# Nanobody substitutions against the McjB C-terminal domain

The target is a microcin J25-processing protein McjB C-terminal domain-containing protein from Gammaproteobacteria.

Target sequence: MINEEWFSELETVLFVLEGCQVDCDGMTYLVSHLLKQANVEHCCMFGYVTEKSSGDVVTPHCWITLPGDYIVDLRLRMWLGDFDHIPHGVFKSSCTPDIVYEGKGLRDSNLDVDTLDMMSDGRLSHVKVPSLFY

Starting nanobody, numbered sequentially along the chain: QVQLQESGGGLVQPGGSLRLSCAASGSIFSIYLMGWYRQVPGKERELVATISRSGYTRFADSARGRFTISRGNAKNTVYLQMNNLKPEDTAVYYCWSLTFGGGPRETWGQGTQVTVSS

Folding the sequences together gives this model.
Amino acid sequence: MINEEWFSELETVLFVLEGCQVDCDGMTYLVSHLLKQANVEHCCMFGYVTEKSSGDVVTPHCWITLPGDYIVDLRLRMWLGDFDHIPHGVFKSSCTPDIVYEGKGLRDSNLDVDTLDMMSDGRLSHVKVPSLFY
Amino acid sequence: QVQLQESGGGLVQPGGSLRLSCAASGSIFSIYLMGWYRQVPGKERELVATISRSGYTRFADSARGRFTISRGNAKNTVYLQMNNLKPEDTAVYYCWSLTFGGGPRETWGQGTQVTVSS
């Protein structure tokens, strides 16, 4: 079982990618590549996100699901605003009940590492996913 | 559907220069990468140069220092300035782009011939 400290460490290293000029789809494949390198189970998702209180819907949207009901999303605030109640980073979905993610899994991309590194403006090679601990 | 249109190829003497241009049309999504590949008959396509939306660039070793790449994001255009051309630069040059729309999508132009001969 992956502990909560690991998810916090993951968030910290992934923030290196925040400044990349990619939307949610590009970010999803960059993060997925890093997770694959670390042998971390995950699913890339494509769908939409609803803020229940406002009725606002972000579509299309991409994110990652991790074990333990964790979500990786560095791009939702781009659409719903830079507010504390809008989740950002690596977070447990049960902690944000007003924000509902709905989607389907994406197939793995066949993009090579050089292409992904270019998408990240060379940042990808400087990010290392922390080792898993129980 | 993204469509790529190249221009600027031709015949040039060794040591000369050419400027290739490529315009992308038909994309409703941001084009993350644009670039140039080249192919000599009977060989695989090889990278020449790529450029990201922010202007981050990568060059093949054979092009480094002799070629420059630039990009106009508002018009989705990419340019390859090729200087000090050598006979080994003779190839068909293809414009290339990467975008997303439910998954990654590469697009290639039809190619433009560059011939460097004495």
């Amino acid at each position: 079982m992956i502990n909560e400290e690991w998810f916090s460490e993951l968030e910290t290293v992934l923030f290196v990618l925040e400044g990349c000029q990619v939307d949610c789809d590009g970010m999803t494949y960059l993060v997925s590549h890093l997770l694959k390198q670390a042998n971390v189970e995950h699913c890339c998702m494509f769908g939409y996100v609803t803020e229940k209180s406002s009725g606002d819907v972000v579509t299309p949207h991409c994110w990652i699901t991790l074990p333990g009901d964790y979500i990786v999303d560095l791009r939702l605030r781009m659409w719903l605003g830079d507010f504390d109640h809008i989740p950002h980073g690596v977070f447990k979905s049960s902690c944000t009940p007003d924000i509902v993610y709905e989607g389907k899994g994406l197939r793995d991309s066949n993009l090579d590492v050089d292409t992904l590194d270019m998408m990240s403006d060379g940042r990808l090679s400087h990010v290392k996913v922390p080792s898993l601990f129980y | 559907q993204v469509q790529l249109q190249e221009s600027g190829g031709g015949l040039v003497q060794p040591g000369g220069s050419l400027r290739l241009s490529c315009a992308a049309s038909g994309s409703i999504f941001s084009i993350y990468l644009m670039g140039w590949y080249r192919q000599v008959p009977g060989k695989e396509r090889e990278l020449v140069a790529t450029i990201s939306r922010s202007g981050y660039t990568r060059f093949a070793d054979s092009a480094r220092g002799r070629f420059t790449i630039s990009r106009g994001n508002a018009k989705n255009t990419v340019y390859l300035q090729m200087n000090n051309l050598k006979p080994e630069d003779t190839a068909v040059y293809y414009c290339w782009s990467l975008t997303f729309g439910g998954g990654p999508r590469e697009t290639w132009g039809q190619g433009t011939q560059v011939t460097v001969s004495s």

All structures and binding effects here are computed, not measured, and could be mistaken.

## T50S

Q: Does T50S compromise recognition of the target, with the starting nanobody as the reference?

A: No, predicted recognition is about the same. T50 in the binder's CDR2 only grazes target M118, and serine does likewise, so the threonine methyl group seems to add little. The reference keeps T50.

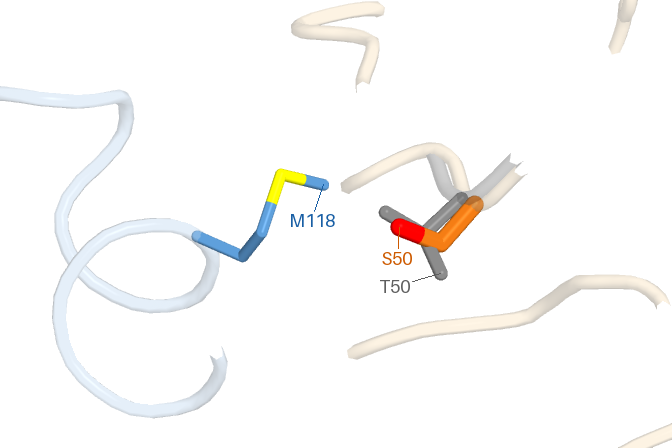
T50S beside target M118, with the old side chain in gray, the new one in orange and target residues in blue. In every panel, a dashed line is a polar contact in that particular model; some don't hold up in repeat predictions, and the text doesn't count them.

## R53S

Q: Does R53S leave binding unchanged?

A: No, predicted binding falls sharply. R53 in CDR2 lies against target loop residue Q21 and hydrogen-bonds to its backbone. The serine variant has no reliable modelled pose, so its contacts are unknown, but serine is probably too short to replace arginine. R53 stays.

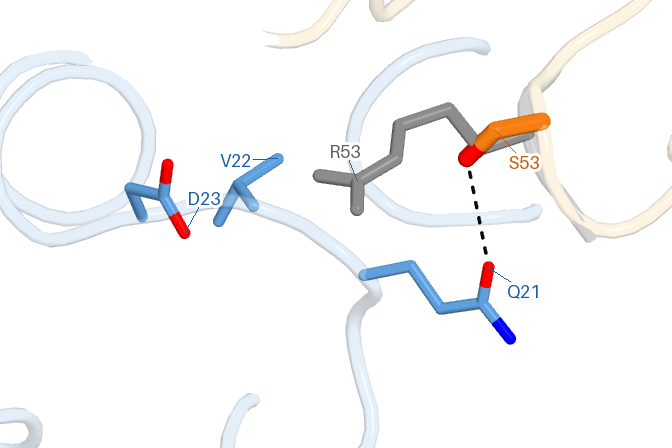
R53S with target Q21, V22 and D23.

## Y56H

Q: Is the Y56H variant expected to keep, gain or lose binding?

A: It is likely to lose a great deal. Y56 in CDR2 covers target M118, D121 and G122, where a helix gives way to a loop. With histidine, the binder cannot be placed with confidence. A smaller, more polar ring may cover this surface poorly. Y56 stays.

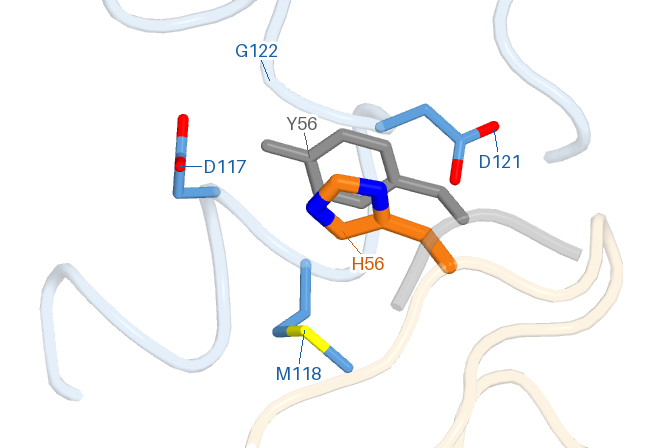
Y56H with target D117, M118, D121 and G122.

## R53G and Y56R

Q: Evaluate R53G with Y56R: better binder, worse binder, or equivalent?

A: A much worse binder, by prediction. Glycine removes the side chain that meets target Q21, while arginine replaces the ring over target M118, D121 and G122 with a flexible, charged chain. No dependable pose emerges. Either substitution could be responsible, and neither is kept.

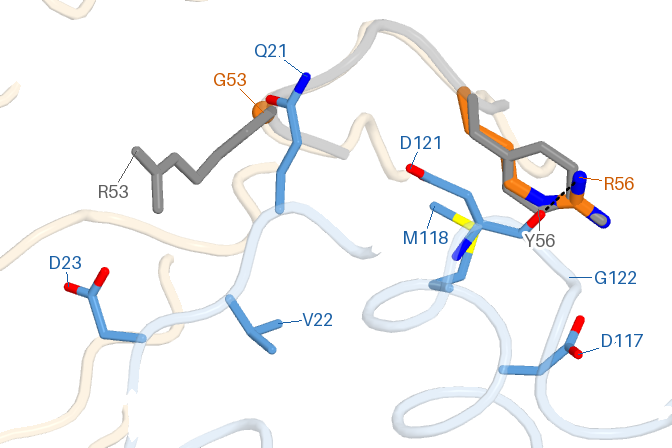
R53G and Y56R with target Q21, D23, M118, D121 and their neighbors.

## T57S

Q: Does T57S compromise recognition of the target?

A: No, predicted recognition improves. Threonine and serine at this CDR2 position both just brush target M118. The binder's neighboring R58 actually loses its salt bridge and backbone hydrogen bond to target D114, so the contacts do not explain the gain. The T57S variant becomes the reference.

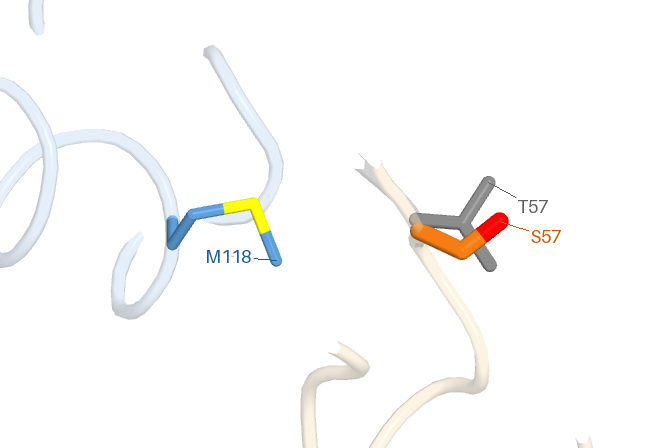
T57S beside target M118.

## L33I

Q: Does L33I leave binding unchanged?

A: No, predicted binding drops steeply. L33 in CDR1 rests on target helix residues M118 and M119. Isoleucine keeps these contacts and adds target T115. Elsewhere, binder R58 regains its salt bridge to target D114 and binder F100 reaches target G26, but binder R53 stops packing against target Q21.

The contacts alone hardly explain so large a loss. Isoleucine branches closer to the backbone than leucine, which may fit this position poorly. L33 stays.

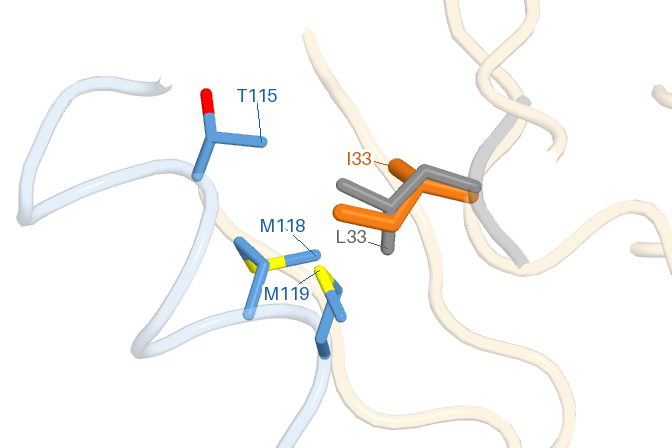
L33I with target T115, M118 and M119.

## Y32F

Q: Would you expect the Y32F variant to keep, gain or lose binding?

A: It is expected to lose heavily. Y32 in CDR1 nestles against target V22, G26 and M119 and hydrogen-bonds to target D25 and the backbone of D23 and G26. Phenylalanine lacks only the hydroxyl, yet the variant has no trustworthy pose. This suggests that the hydroxyl anchors the ring among the target's polar groups. Y32 stays.

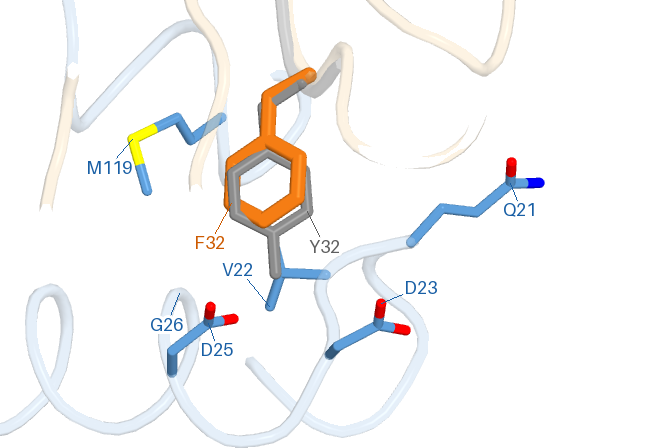
Y32F with target V22, D23, D25, G26 and M119.

## S30R and S57T

Q: Evaluate S30R with S57T: better, worse, or equivalent?

A: A worse binder in the model. In CDR1, the hydrogen bond from S30 to target D23 becomes a salt bridge from arginine. Position 57 still only skims target M118, and binder R58 recovers its salt bridge to target D114. However, binder R53 loses its hydrogen bond to the target Q21 backbone, and binder S54 no longer lies against Q21.

Because S57T undoes an earlier gain, the decline cannot be pinned on S30R. Neither substitution is kept.

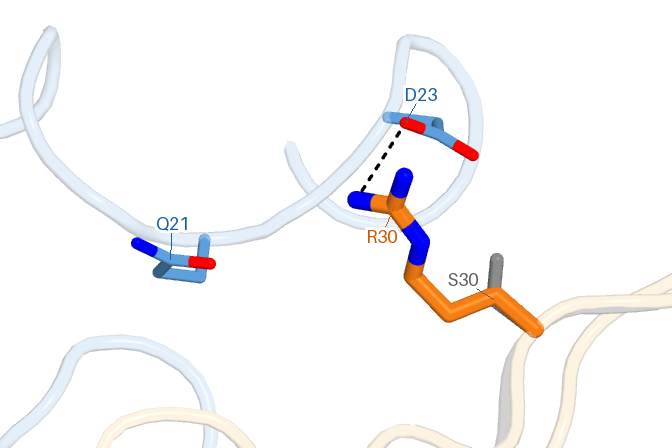
S30R with target Q21 and D23.

## R53I and Y56I

Q: Do R53I and Y56I together compromise recognition of the target?

A: Yes, predicted recognition is severely compromised. I53 still leans on target Q21, but its side chain cannot hydrogen-bond to the backbone there. I56 makes only glancing contact with target M118 and D121, where tyrosine covered both along with G122. Binder L33 also loses target M119.

New contacts from binder T50, F100 and G101 to target M118, G26 and D25, respectively, do not compensate. Hydrophobic bulk alone seems insufficient for this pair of positions, though their effects cannot be separated. The reference stands.

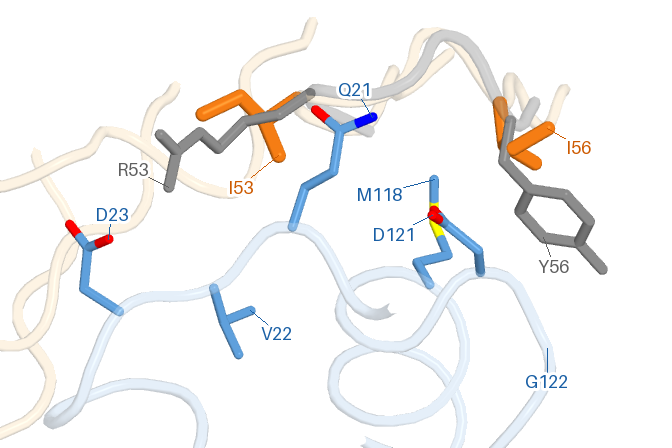
R53I and Y56I with target Q21, M118, D121, G122 and nearby residues.

## S54G and F100M

Q: Do S54G and F100M together leave binding unchanged?

A: No, predicted binding goes up. In CDR2, glycine gives up the serine's packing on target Q21 and its hydrogen bond to target D121, staying in light contact with both. In CDR3, methionine meets the same target residues as phenylalanine: D25, Y29, L111 and M119. Binder R58 regains its salt bridge to target D114, and the backbone of binder G101 hydrogen-bonds to target D25.

Glycine may ease the CDR2 turn, or flexible methionine may settle better into a largely hydrophobic patch, but neither can be credited alone. Both join T57S in the reference.

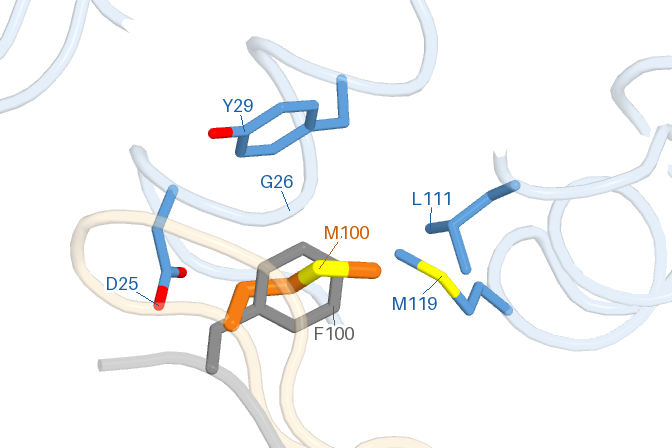
F100M with target D25, G26, Y29, L111 and M119.

## Y32V and P104L

Q: Is the variant with Y32V and P104L expected to keep, gain or lose binding?

A: It is likely to lose binding. Valine forfeits the tyrosine's hydrogen bonds to target D23, D25 and G26 and only grazes target M119. In CDR3, P104 contacts target Y29, S109 and L111, whereas leucine retains just L111. Binder R53 also lets go of target Q21, and binder L33 of target T115.

Binder G54 gains a backbone hydrogen bond to target D121 and binder M100 reaches target G26, apparently too little in return. The result fits a need for tyrosine at 32, but P104L may contribute. Neither is kept.

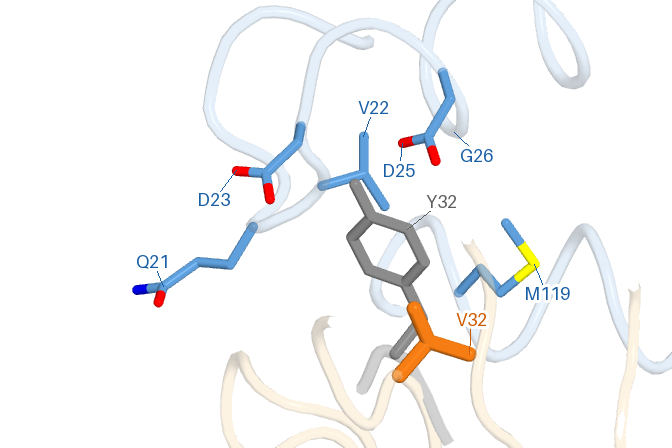
Y32V with target V22, D23, D25, G26 and M119.

## R53W and G101R

Q: Evaluate R53W with G101R: better binder, worse binder, or equivalent?

A: A worse binder, as computed. In this reference, R53 forms a salt bridge to target D23 as well as its contacts with Q21. Tryptophan packs against Q21 and hydrogen-bonds to it, but has no charge to offer D23. In CDR3, G101R removes the backbone hydrogen bond to target D25, and the new arginine finds no lasting partner. Either loss could matter, and the reference stands.

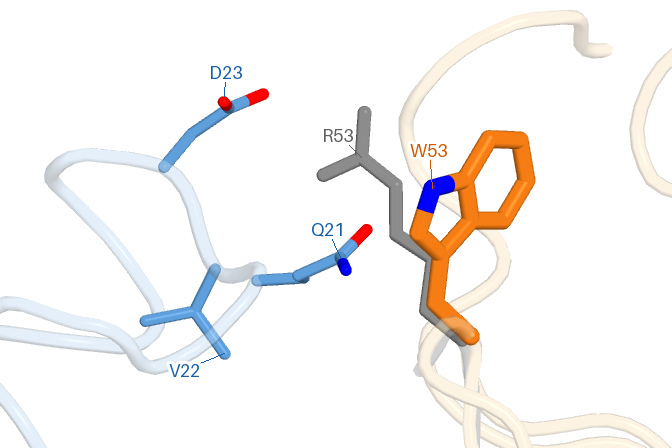
R53W with target Q21, V22 and D23.

## S30G

Q: Does S30G compromise recognition of the target?

A: No, modelled recognition improves. Glycine gives up the serine's hydrogen bond to target D23 and makes no stable contact of its own. Binder L33 also loses target T115, and binder M100 and G101 lose their contacts with target D25. These losses do not account for a gain; perhaps glycine lets CDR1 adopt a more favorable shape. S30G joins the reference.

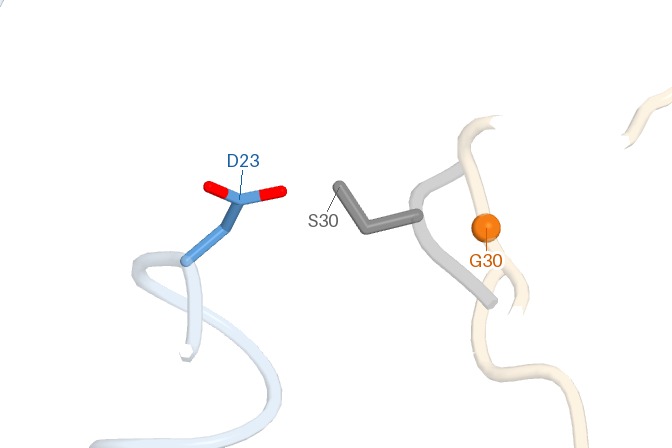
S30G beside target D23.

## L33V

Q: Does L33V leave binding unchanged?

A: No, predicted binding goes down. Valine contacts target M118 and M119, as leucine does. Binder G54, L98 and M100 pick up contacts with target D121, M119 and D25, respectively, but binder Y32 loses its hydrogen bond to the target G26 backbone. Like isoleucine, valine branches next to the backbone, a shape that may unsettle the neighboring CDR1 residues. L33 stays.

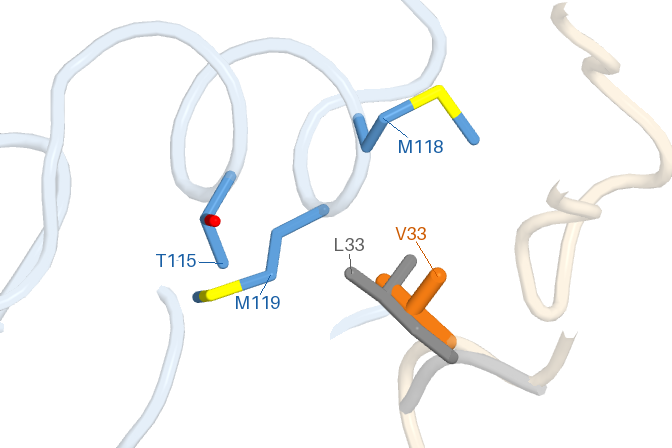
L33V with target T115, M118 and M119.

## F29Y

Q: Should the F29Y variant keep, gain or lose binding?

A: It is predicted to keep about the same binding. Neither ring at this CDR1 position makes sustained contact with the target, so the added hydroxyl presumably has nothing there to engage. The reference keeps F29.

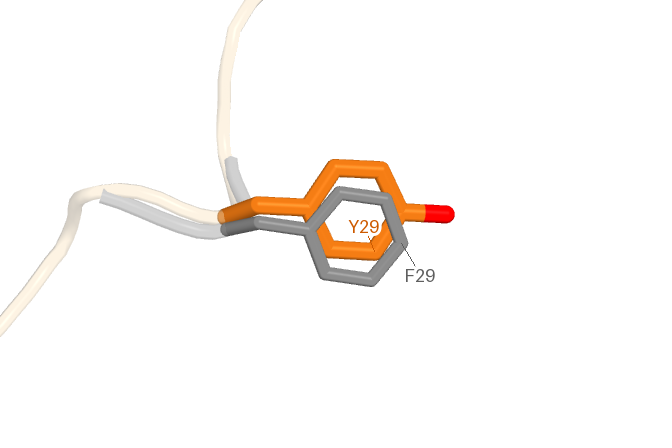
F29Y, with no target residue near enough to draw.

## G54R

Q: Evaluate G54R: better, worse, or equivalent?

A: A worse binder, according to the prediction. Where glycine lightly touches target Q21 and D121, arginine packs against both, forms a salt bridge to D121 and hydrogen-bonds to the target G19 backbone. Binder G101 also regains its hydrogen bond to target D25.

However, the new positive charge lies close to target R123. Repulsion, or the loss of glycine's backbone freedom, may outweigh the added contacts. G54 stays.

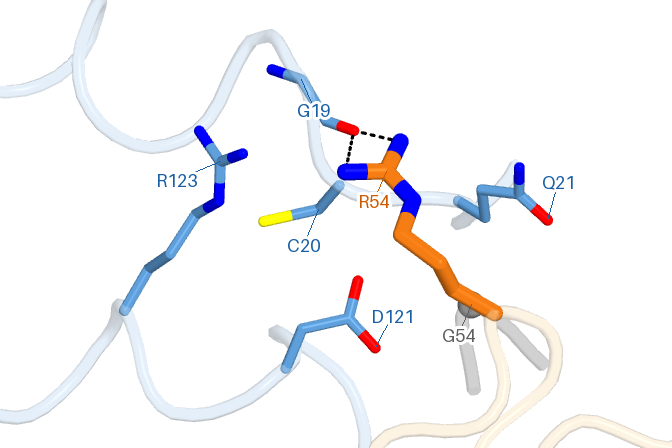
G54R with target G19, C20, Q21, D121 and R123.

## The resulting design

The best design carries S30G, S54G, T57S and F100M. It is predicted to bind far better than the starting nanobody, with a confidently modelled interface.

Final sequence: QVQLQESGGGLVQPGGSLRLSCAASGSIFGIYLMGWYRQVPGKERELVATISRGGYSRFADSARGRFTISRGNAKNTVYLQMNNLKPEDTAVYYCWSLTMGGGPRETWGQGTQVTVSS

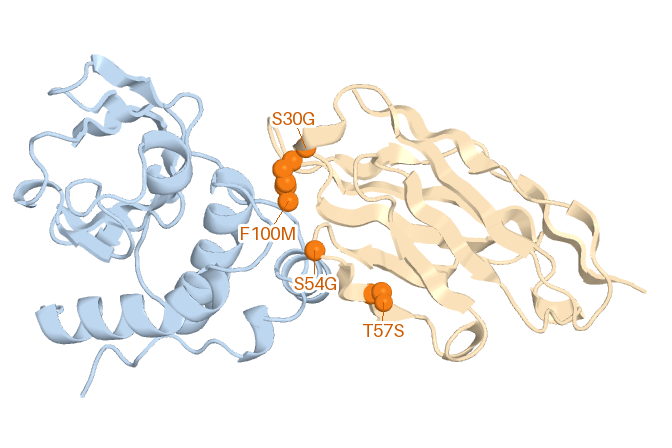
The final complex, with the target in pale blue, the binder in pale orange and side chains that differ from the start as orange spheres.

## What the target wants from a binder

In CDR1, the predictions favor tyrosine at 32, with its ring against target V22, G26 and M119 and its hydroxyl available to the polar groups around D23 and D25. They favor leucine at 33, over target M118 and M119.

In CDR2, they favor a long, positive arginine at 53 for target Q21 and D23, and a broad tyrosine ring at 56 for target M118, D121 and G122. Binder S52 hydrogen-bonds to target D121 and binder R58 pairs with target D117, although neither is varied.

In CDR3, nonpolar L98, M100 and P104 gather around target L111, with M100 also reaching target Y29 and M119. The evidence for these exact side chains is weaker, since L98 is never substituted and the others change only in pairs.

At the margins, the predictions favor small residues: glycine at binder position 30, serine at 57 and glycine at 54, the last gained only alongside F100M. They argue against removing the Y32 hydroxyl, placing isoleucine or valine at 33, shrinking R53 or Y56, and putting arginine at 54 near target R123. Extra contacts or salt bridges are not, by themselves, a dependable sign of better predicted binding.